Engineer: The target is a porin domain-containing protein from the Solemya velum gill symbiont, possibly a single domain of it: MGDGDDKLLVTAGYTMNNVTVAGLYQEYEDDKTALLSVGVAMGNNNFVVKYGQTDWRDGYPTSTVWGIGAEHKLSKRSTAYIGYATSDDMYDDGKSTFSAGMIHNF

The starting binder is a nanobody, numbered sequentially along its chain: EVQLVESGGGLVQPGGSLRLSCAASGVTSSPILMGWFRQAPGKGREFVATHLSLYSRDRTNYADSVKGRFTISRDNAGNSVYLQMNSLRAEDTAVYYCLFILDSFSARDLLKVYWGQGTQVTVSS

Folding the sequences together gives this model.
Amino acid sequence: MGDGDDKLLVTAGYTMNNVTVAGLYQEYEDDKTALLSVGVAMGNNNFVVKYGQTDWRDGYPTSTVWGIGAEHKLSKRSTAYIGYATSDDMYDDGKSTFSAGMIHNF
Amino acid sequence: EVQLVESGGGLVQPGGSLRLSCAASGVTSSPILMGWFRQAPGKGREFVATHLSLYSRDRTNYADSVKGRFTISRDNAGNSVYLQMNSLRAEDTAVYYCLFILDSFSARDLLKVYWGQGTQVTVSS
């Protein structure tokens, strides 16, 4: 049995009307991570914002991540999306991501 | 659609080793979290290991009962996750499930959880 007693992963999501909210919480030892993603549908478009942060056990600076993006329905079976996310790491390393893709449902 | 397929389970003697694999299909982005959970007969599903890819450096987490014996890893493409299980014990007997969490800019995958179908691991003399 280890001394890191607080090990938890919880996810939840909810959609009401045109708004979807999804969350994640993870605790491992004294590291605590929380994430939030929100999507808002407007016609053939869906707009997304994301935010997350981690409080580290050793007093390191809080790490954060955020992003913004959009999705556009091209047809009943095809959707295109783009997005940008950026983060700060507890080691002062950053990560920036541009995303673009297409989802096709056969 | 997104499908997760576990493999690598089987029957092994105490003290032995197994390597589980979980491959994803239908993903269009790298998962932010990959993990393994297990369920013994008559019990609930319990956490085994997770691999978090949220910041510039990945983080791994383990249940206390498997620390030092199990190692989670992923391939470079990010569509497969592995669990190396060493020094196996009878109490490790369970169905092992992989889990992926996708958080893309598509409404389909806003912190969306996907589970595999499970692979049986039996540790017995």

Where does it sit?

Analyst: Mostly across the target's strands. CDR3 covers a stretch from target Ala22 and Leu24 to Gly69 and Gly83, CDR2 reaches target Thr54, Trp56 and Asp89, and CDR1 meets target Tyr81. Every structure and binding outcome here comes from prediction, with nothing measured. Each mutant is compared with the parent, the best design up to that point.

Engineer: What does Arg59Lys + Leu110His do? Binder Arg59 pairs with target Asp31 and lies against Trp56, while Leu110 in CDR3 rests on target Thr20, Ser37 and Val48.

Analyst: Predicted binding is much weaker. Lys59 keeps the salt bridge but leaves Trp56. His110 hydrogen-bonds to Ser37, while binder Asp103 loses its own bond to that serine. Competition for Ser37 may matter, but either replacement could be responsible.

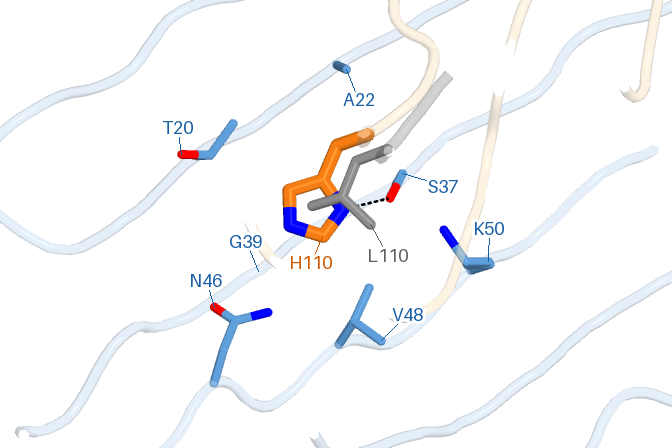
Leu110His near target Thr20, Ser37 and Val48, with the old side chain gray, the new one orange and target residues blue. Throughout, dashed lines are the polar contacts of just the one model drawn; the text follows the consensus of the predictions, so the two can differ.

Engineer: And Leu111Gly? This CDR3 leucine lies across target Ala22, Gly23, Leu24, Leu35, Leu36 and Ser37.

Analyst: That is computed to be strongly unfavorable. Gly111 only grazes target Gly13 and Ala22. With no side chain, it probably leaves a largely nonpolar patch unfilled and loosens the loop.

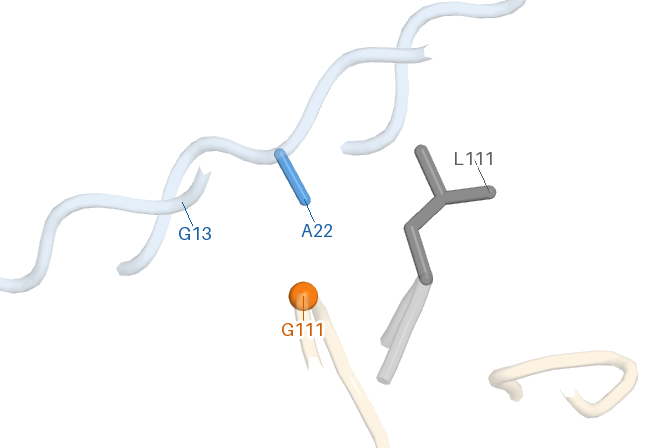
Leu111Gly with target Gly13 and Ala22, the old binder laid onto the new pose.

Engineer: What about Leu52Ile + Leu110Gly? Leu52 in CDR2 just brushes target Gln26 and Thr33, and Leu110 covers Thr20, Ser37 and Val48.

Analyst: The mutant has far weaker predicted binding, with no reliable pose from which to read contacts. Losing the side chain at 110 is a plausible cause, though Ile52 may contribute.

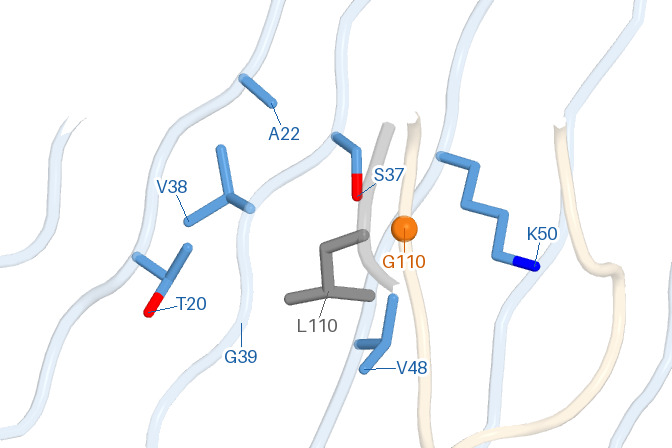
Leu110Gly among target Thr20, Ser37 and Val48.

Engineer: How does Leu54Ile + Ala107Ser fare? Binder Leu54 touches target Leu35 and Val65, and the backbone of Ala107 hydrogen-bonds to target Glu71.

Analyst: Predicted binding is about the same, so the parent stays. Ile54 keeps Leu35 but loses Val65, while Ser107 adds a side-chain bond to Glu71. The effects may cancel, or both may be small.

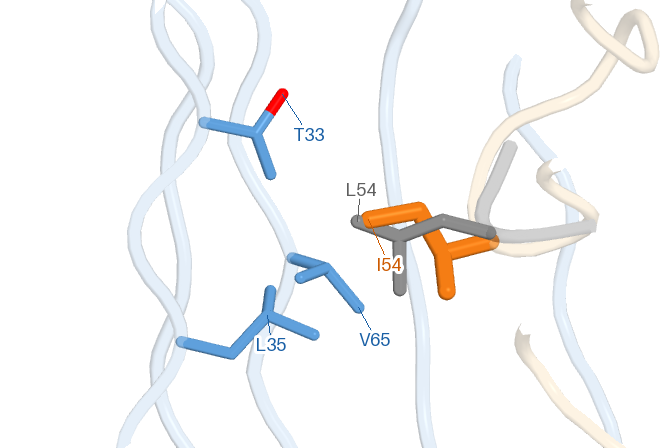
Leu54Ile beside target Thr33, Leu35 and Val65.

Engineer: Take Ser53Ile, at a CDR2 position with no stable target contact.

Analyst: It is computed to be roughly neutral and is not kept. Ile53 finds no lasting partner either. Neighboring contacts shift, but a larger nonpolar side chain presumably gains little with nothing to bury against.

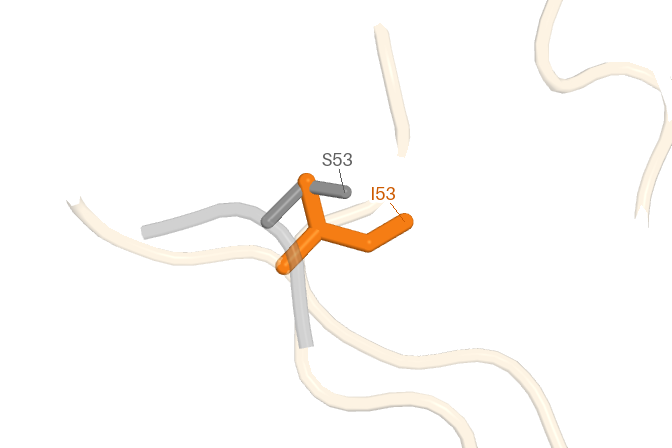
Ser53Ile, with no target residue near enough to be drawn.

Engineer: In CDR1, Thr28 hydrogen-bonds to target Tyr81 through both backbone and side chain. What happens with Thr28Ile?

Analyst: There is little change in predicted binding, and the parent keeps threonine. Ile28 retains the backbone bond and leans on target Tyr81 and Ile103. Nonpolar contact seems to make up for the missing hydroxyl.

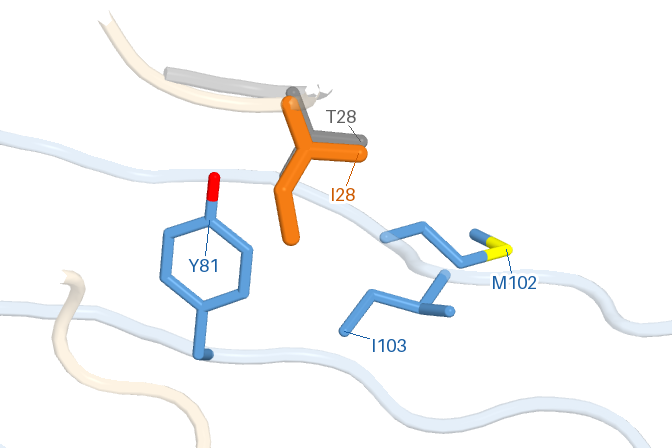
Thr28Ile next to target Tyr81, Met102 and Ile103.

Engineer: And Tyr55Phe + Asp109Glu? Binder Tyr55 hydrogen-bonds to target Thr54 and the Ser63 backbone, and nestles against Trp56, Thr64, Val65 and Asp89. Binder Asp109 has no regular partner.

Analyst: Predicted binding is weaker. Phe55 stays in the same area but loses the hydrogen bonds, along with the Trp56 and Asp89 contacts. Glu109 still makes no steady contact, so the missing hydroxyl is the likelier cause, although it is not isolated.

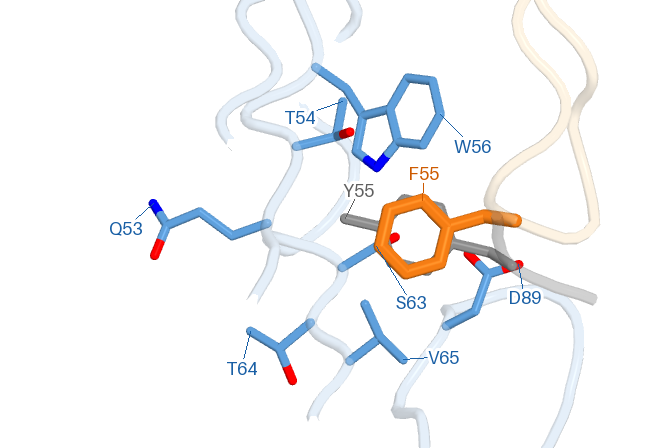
Tyr55Phe among target Thr54, Trp56, Ser63 and Val65.

Engineer: What does Leu111Phe do on the patch that leucine covers, around target Ala22, Leu24 and Leu35?

Analyst: It is computed to be very unfavorable, and no dependable pose emerges. The rigid ring may be too bulky. Since glycine also fares badly, the patch seems to select for size and shape as well as nonpolar character.

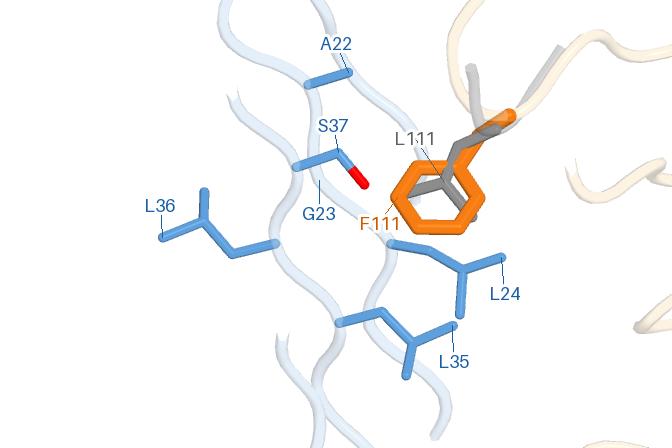
Leu111Phe with target Ala22, Leu24, Leu35 and Ser37.

Engineer: How about Ile101Phe? This CDR3 isoleucine sits against target Leu24.

Analyst: Much weaker binding is predicted. Phe101 still touches Leu24, but binder Phe105 loses target Gly67 and Ser99. The ring may nudge the loop out of place, though the contacts do not fully explain so large a drop.

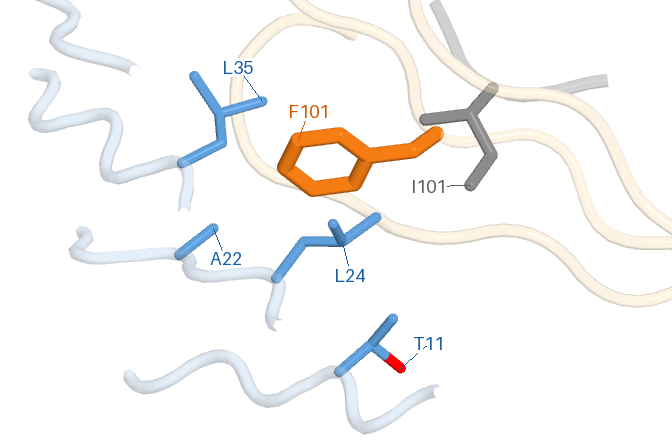
Ile101Phe near target Thr11, Ala22, Leu24 and Leu35.

Engineer: Consider Leu110Lys, where the leucine meets target Thr20, Ser37 and Val48.

Analyst: Predicted binding is far weaker, and the pose is too uncertain to describe. Lysine would bring a positive charge onto an uncharged patch near target Lys50, which is probably costly to bury.

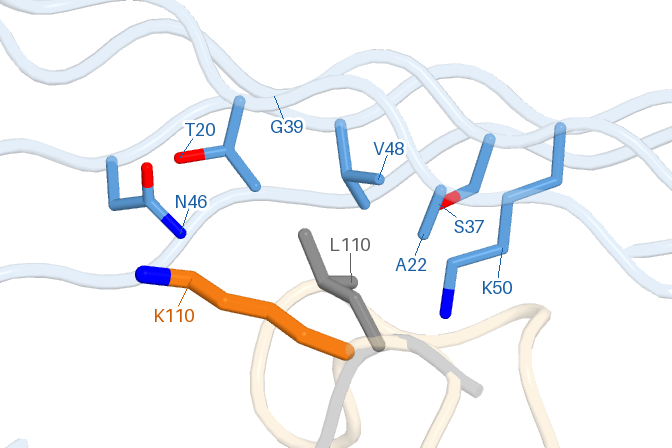
Leu110Lys with target Thr20, Ser37, Val48 and Lys50.

Engineer: What comes of Tyr55Asn + Arg57His? Tyr55 has its bonds to target Thr54 and Ser63. Binder Arg57 forms a salt bridge with target Asp93, touches Tyr91 and bonds to Asp89 through its backbone.

Analyst: The pair is computed to be strongly unfavorable. Asn55 bonds instead to target Ser87, Thr97 and the Lys95 backbone, and His57 lies against Trp56 and Met90. These new contacts apparently cannot repay the loss of both the tyrosine and the salt bridge.

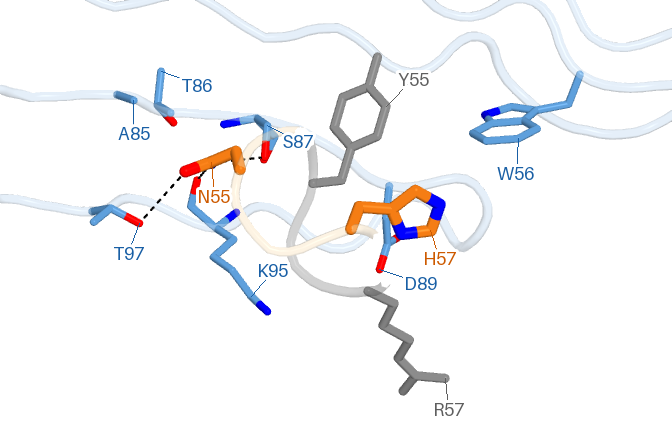
Tyr55Asn + Arg57His with target Trp56, Ser87, Lys95 and Thr97, the old binder laid onto the new pose.

Engineer: And Tyr55Met + Ser106Asp? Besides the tyrosine's contacts around target Thr54, this involves Ser106 in CDR3, which hydrogen-bonds to target Glu71 and touches Tyr81.

Analyst: Binding is predicted to be much weaker. Met55 keeps most of the packing but none of the hydrogen bonds, and Asp106 puts a negative charge beside Glu71. Lost bonds and repulsion could both contribute.

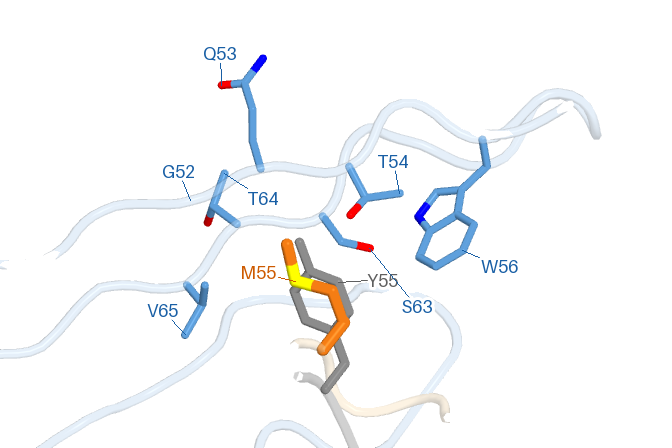
Tyr55Met among target Gln53, Thr54, Trp56 and Val65.

Engineer: What if Leu110Tyr puts a ring where leucine touches target Thr20, Ser37 and Val48?

Analyst: The computed effect is about neutral, leaving the parent in place. Tyr110 keeps those contacts, reaches target Gly39 and hydrogen-bonds to Asn46, while binder Leu111 loses Ser37. There appears to be room at 110 for a large uncharged side chain.

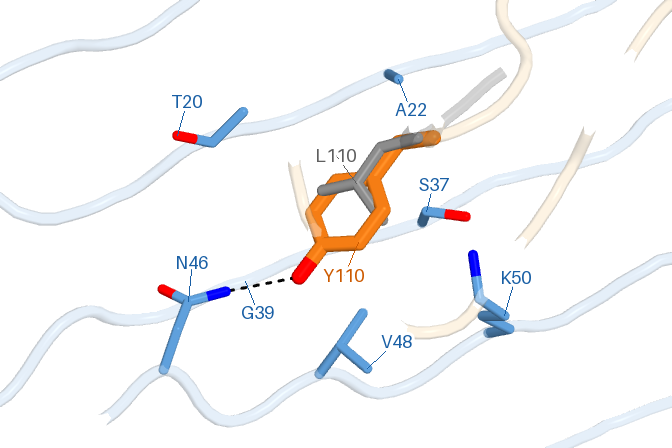
Leu110Tyr with target Thr20, Gly39, Asn46 and Val48.

Engineer: How does Leu52Ile + Leu110Pro compare? Again Leu52 skims target Gln26 and Thr33, and Leu110 lies on Thr20, Ser37 and Val48.

Analyst: It is computed to be highly unfavorable. Ile52 grazes only Gln26, Pro110 scarcely reaches target Ser37 and Lys50, and binder Asp103 loses its Ser37 bond. Proline probably underfills the site and constrains the loop, but Ile52 is also in the Gly110 mutant and could hurt in both.

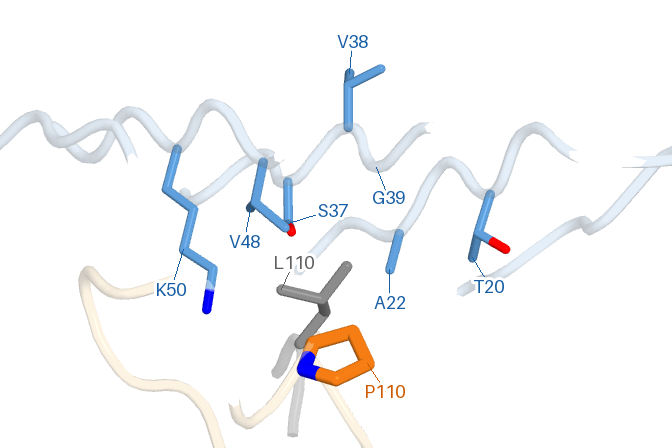
Leu110Pro near target Ser37, Val48 and Lys50.

Engineer: What about Leu52Glu + Leu110Met, replacing the same leucines by target Gln26 and Ser37?

Analyst: Predicted binding is stronger, and this mutant becomes the parent. Glu52 forms a salt bridge with target Lys7 and a hydrogen bond to Gln26, and binder Thr50 now bonds to Lys7 too. Met110 extends along target Ser37, Val38 and Gly39. An acid seems to suit the polar surroundings of 52, and a flexible nonpolar chain the strand beside 110, but neither can be credited alone.

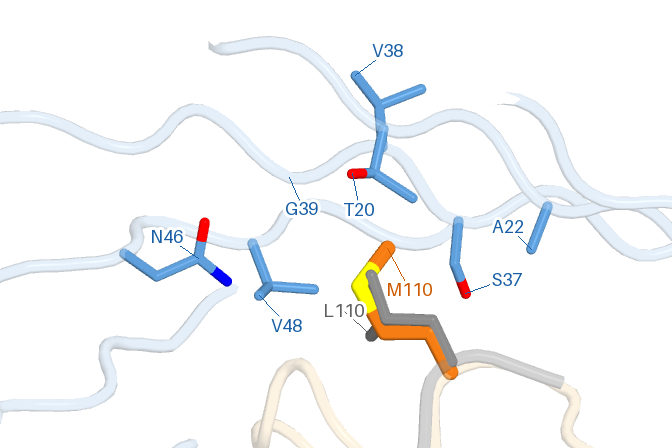
Leu110Met along target Ser37, Val38 and Gly39.

Engineer: In this parent, binder Leu54 rests on target Gln26 and Thr33. What does Leu54Tyr do?

Analyst: It is computed to be favorable and is carried forward into the parent. Tyr54 keeps both contacts, adds target Leu35 and hydrogen-bonds to Gln26. Binder Tyr55 and Ser56 also gain bonds to the target backbone at Gln53 and Asp93. A ring with a polar tip probably matches this mixed surface and helps seat CDR2.

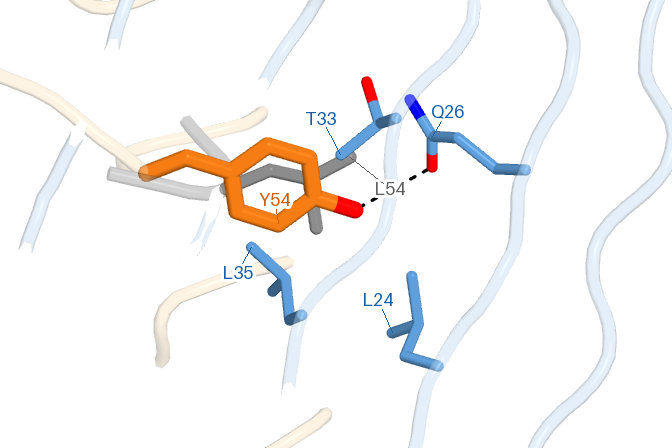
Leu54Tyr beside target Gln26, Thr33 and Leu35.

Engineer: And Ile32His + Phe105Ser? Ile32 in CDR1 hardly reaches target Leu35. Phe105 in CDR3 lies over target Gly67, Ile68, Gly69 and Gly83, flanked by Val48, Lys50 and Tyr81.

Analyst: Predicted binding is far weaker. His32 remains marginal, Ser105 only brushes the surface, and binder Thr28 loses its bonds to Tyr81. The glycines likely leave a hollow that a ring fills and serine cannot, although His32 may share the blame.

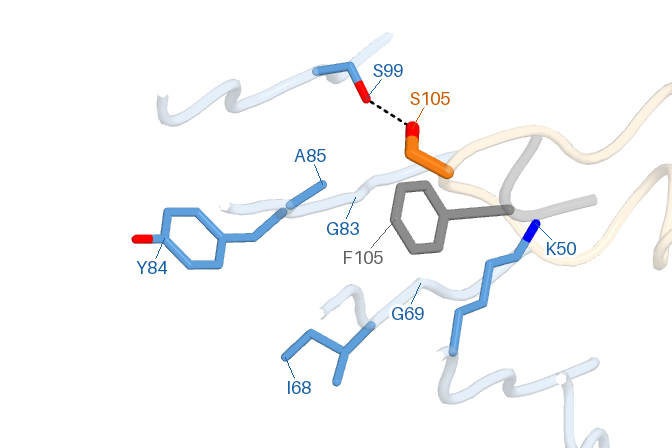
Phe105Ser over target Lys50, Ile68, Gly69 and Gly83.

Engineer: What happens with Asp103Thr + Phe105Arg? Binder Asp103 pairs with target Lys50 and hydrogen-bonds to Ser37, while Phe105 covers those glycines.

Analyst: This is computed to be very unfavorable, with no trustworthy pose. It removes the acidic partner of Lys50 and puts a positive charge nearby in place of the ring. Either change could plausibly unseat CDR3.

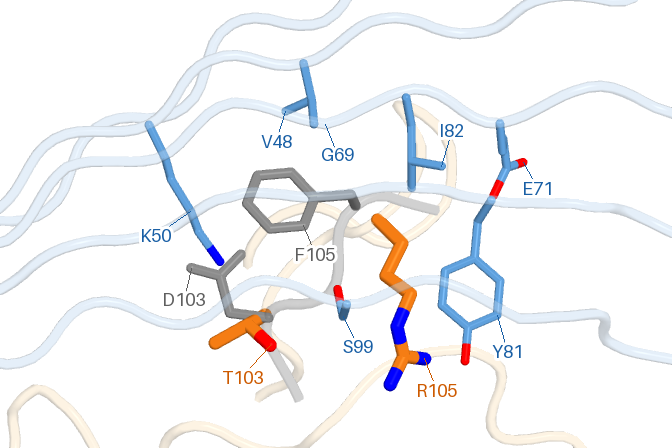
Asp103Thr + Phe105Arg near target Val48, Lys50, Gly69 and Tyr81.

Engineer: How does Ser29Val + Leu33Thr fare? In CDR1, Ser29 lightly touches target Tyr81, and Leu33 skims target Lys7, Leu9 and Gln26.

Analyst: The prediction is for weaker binding. Val29 stays peripheral and Thr33 has no stable contact. Hydrogen bonds disappear from binder Thr50 to Lys7, Tyr54 to Gln26 and the Thr28 backbone to Tyr81. The original residues may help position their neighbors, but their roles cannot be separated.

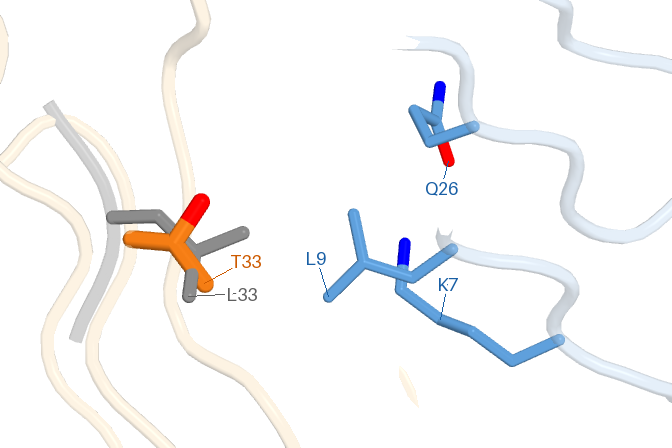
Leu33Thr near target Lys7, Leu9 and Gln26.

Engineer: Which design comes out best overall?

Analyst: The one carrying Leu52Glu + Leu54Tyr + Leu110Met, with a confidently modeled interface and stronger predicted binding than the start: EVQLVESGGGLVQPGGSLRLSCAASGVTSSPILMGWFRQAPGKGREFVATHESYYSRDRTNYADSVKGRFTISRDNAGNSVYLQMNSLRAEDTAVYYCLFILDSFSARDMLKVYWGQGTQVTVSS

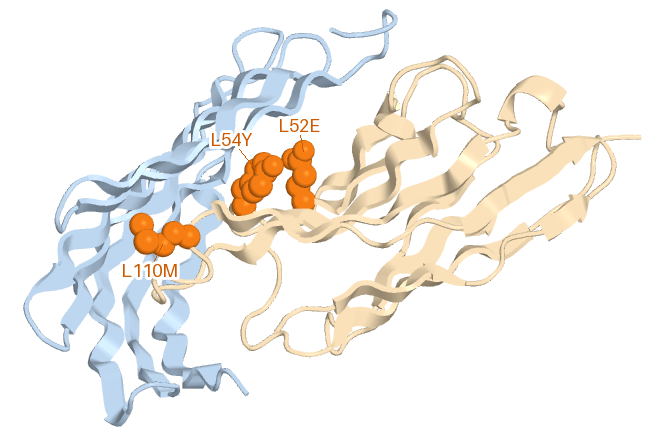
The whole final complex, with the target pale blue, the binder pale orange and the side chains that differ from the start as orange spheres.

Engineer: So what does this target want from a binder?

Analyst: The predictions favor a CDR3 that fits the strands closely: Phe105 over the target's glycines, Leu111 on the patch around target Ala22 and Leu35, and Ile101 against target Leu24. Position 110 accepts uncharged leucine, methionine or tyrosine. Around these, binder Asp103 pairs with target Lys50 and Ser106 bonds to target Glu71.

In CDR2 they favor side chains with polar partners: Glu52 toward target Lys7 and Gln26, Tyr54 toward Gln26, Tyr55 toward target Thr54, and Arg57 toward target Asp93. Among the improvements, only Tyr54 appears on its own.

They disfavor phenylalanine at 101 or 111, glycine at 111 and lysine at 110. Paired replacements also argue, less directly, against losing Tyr55, Phe105 or Asp103, shrinking 110, or placing an acid beside target Glu71. Added nonpolar bulk at 28 or 53 brings no clear predicted gain.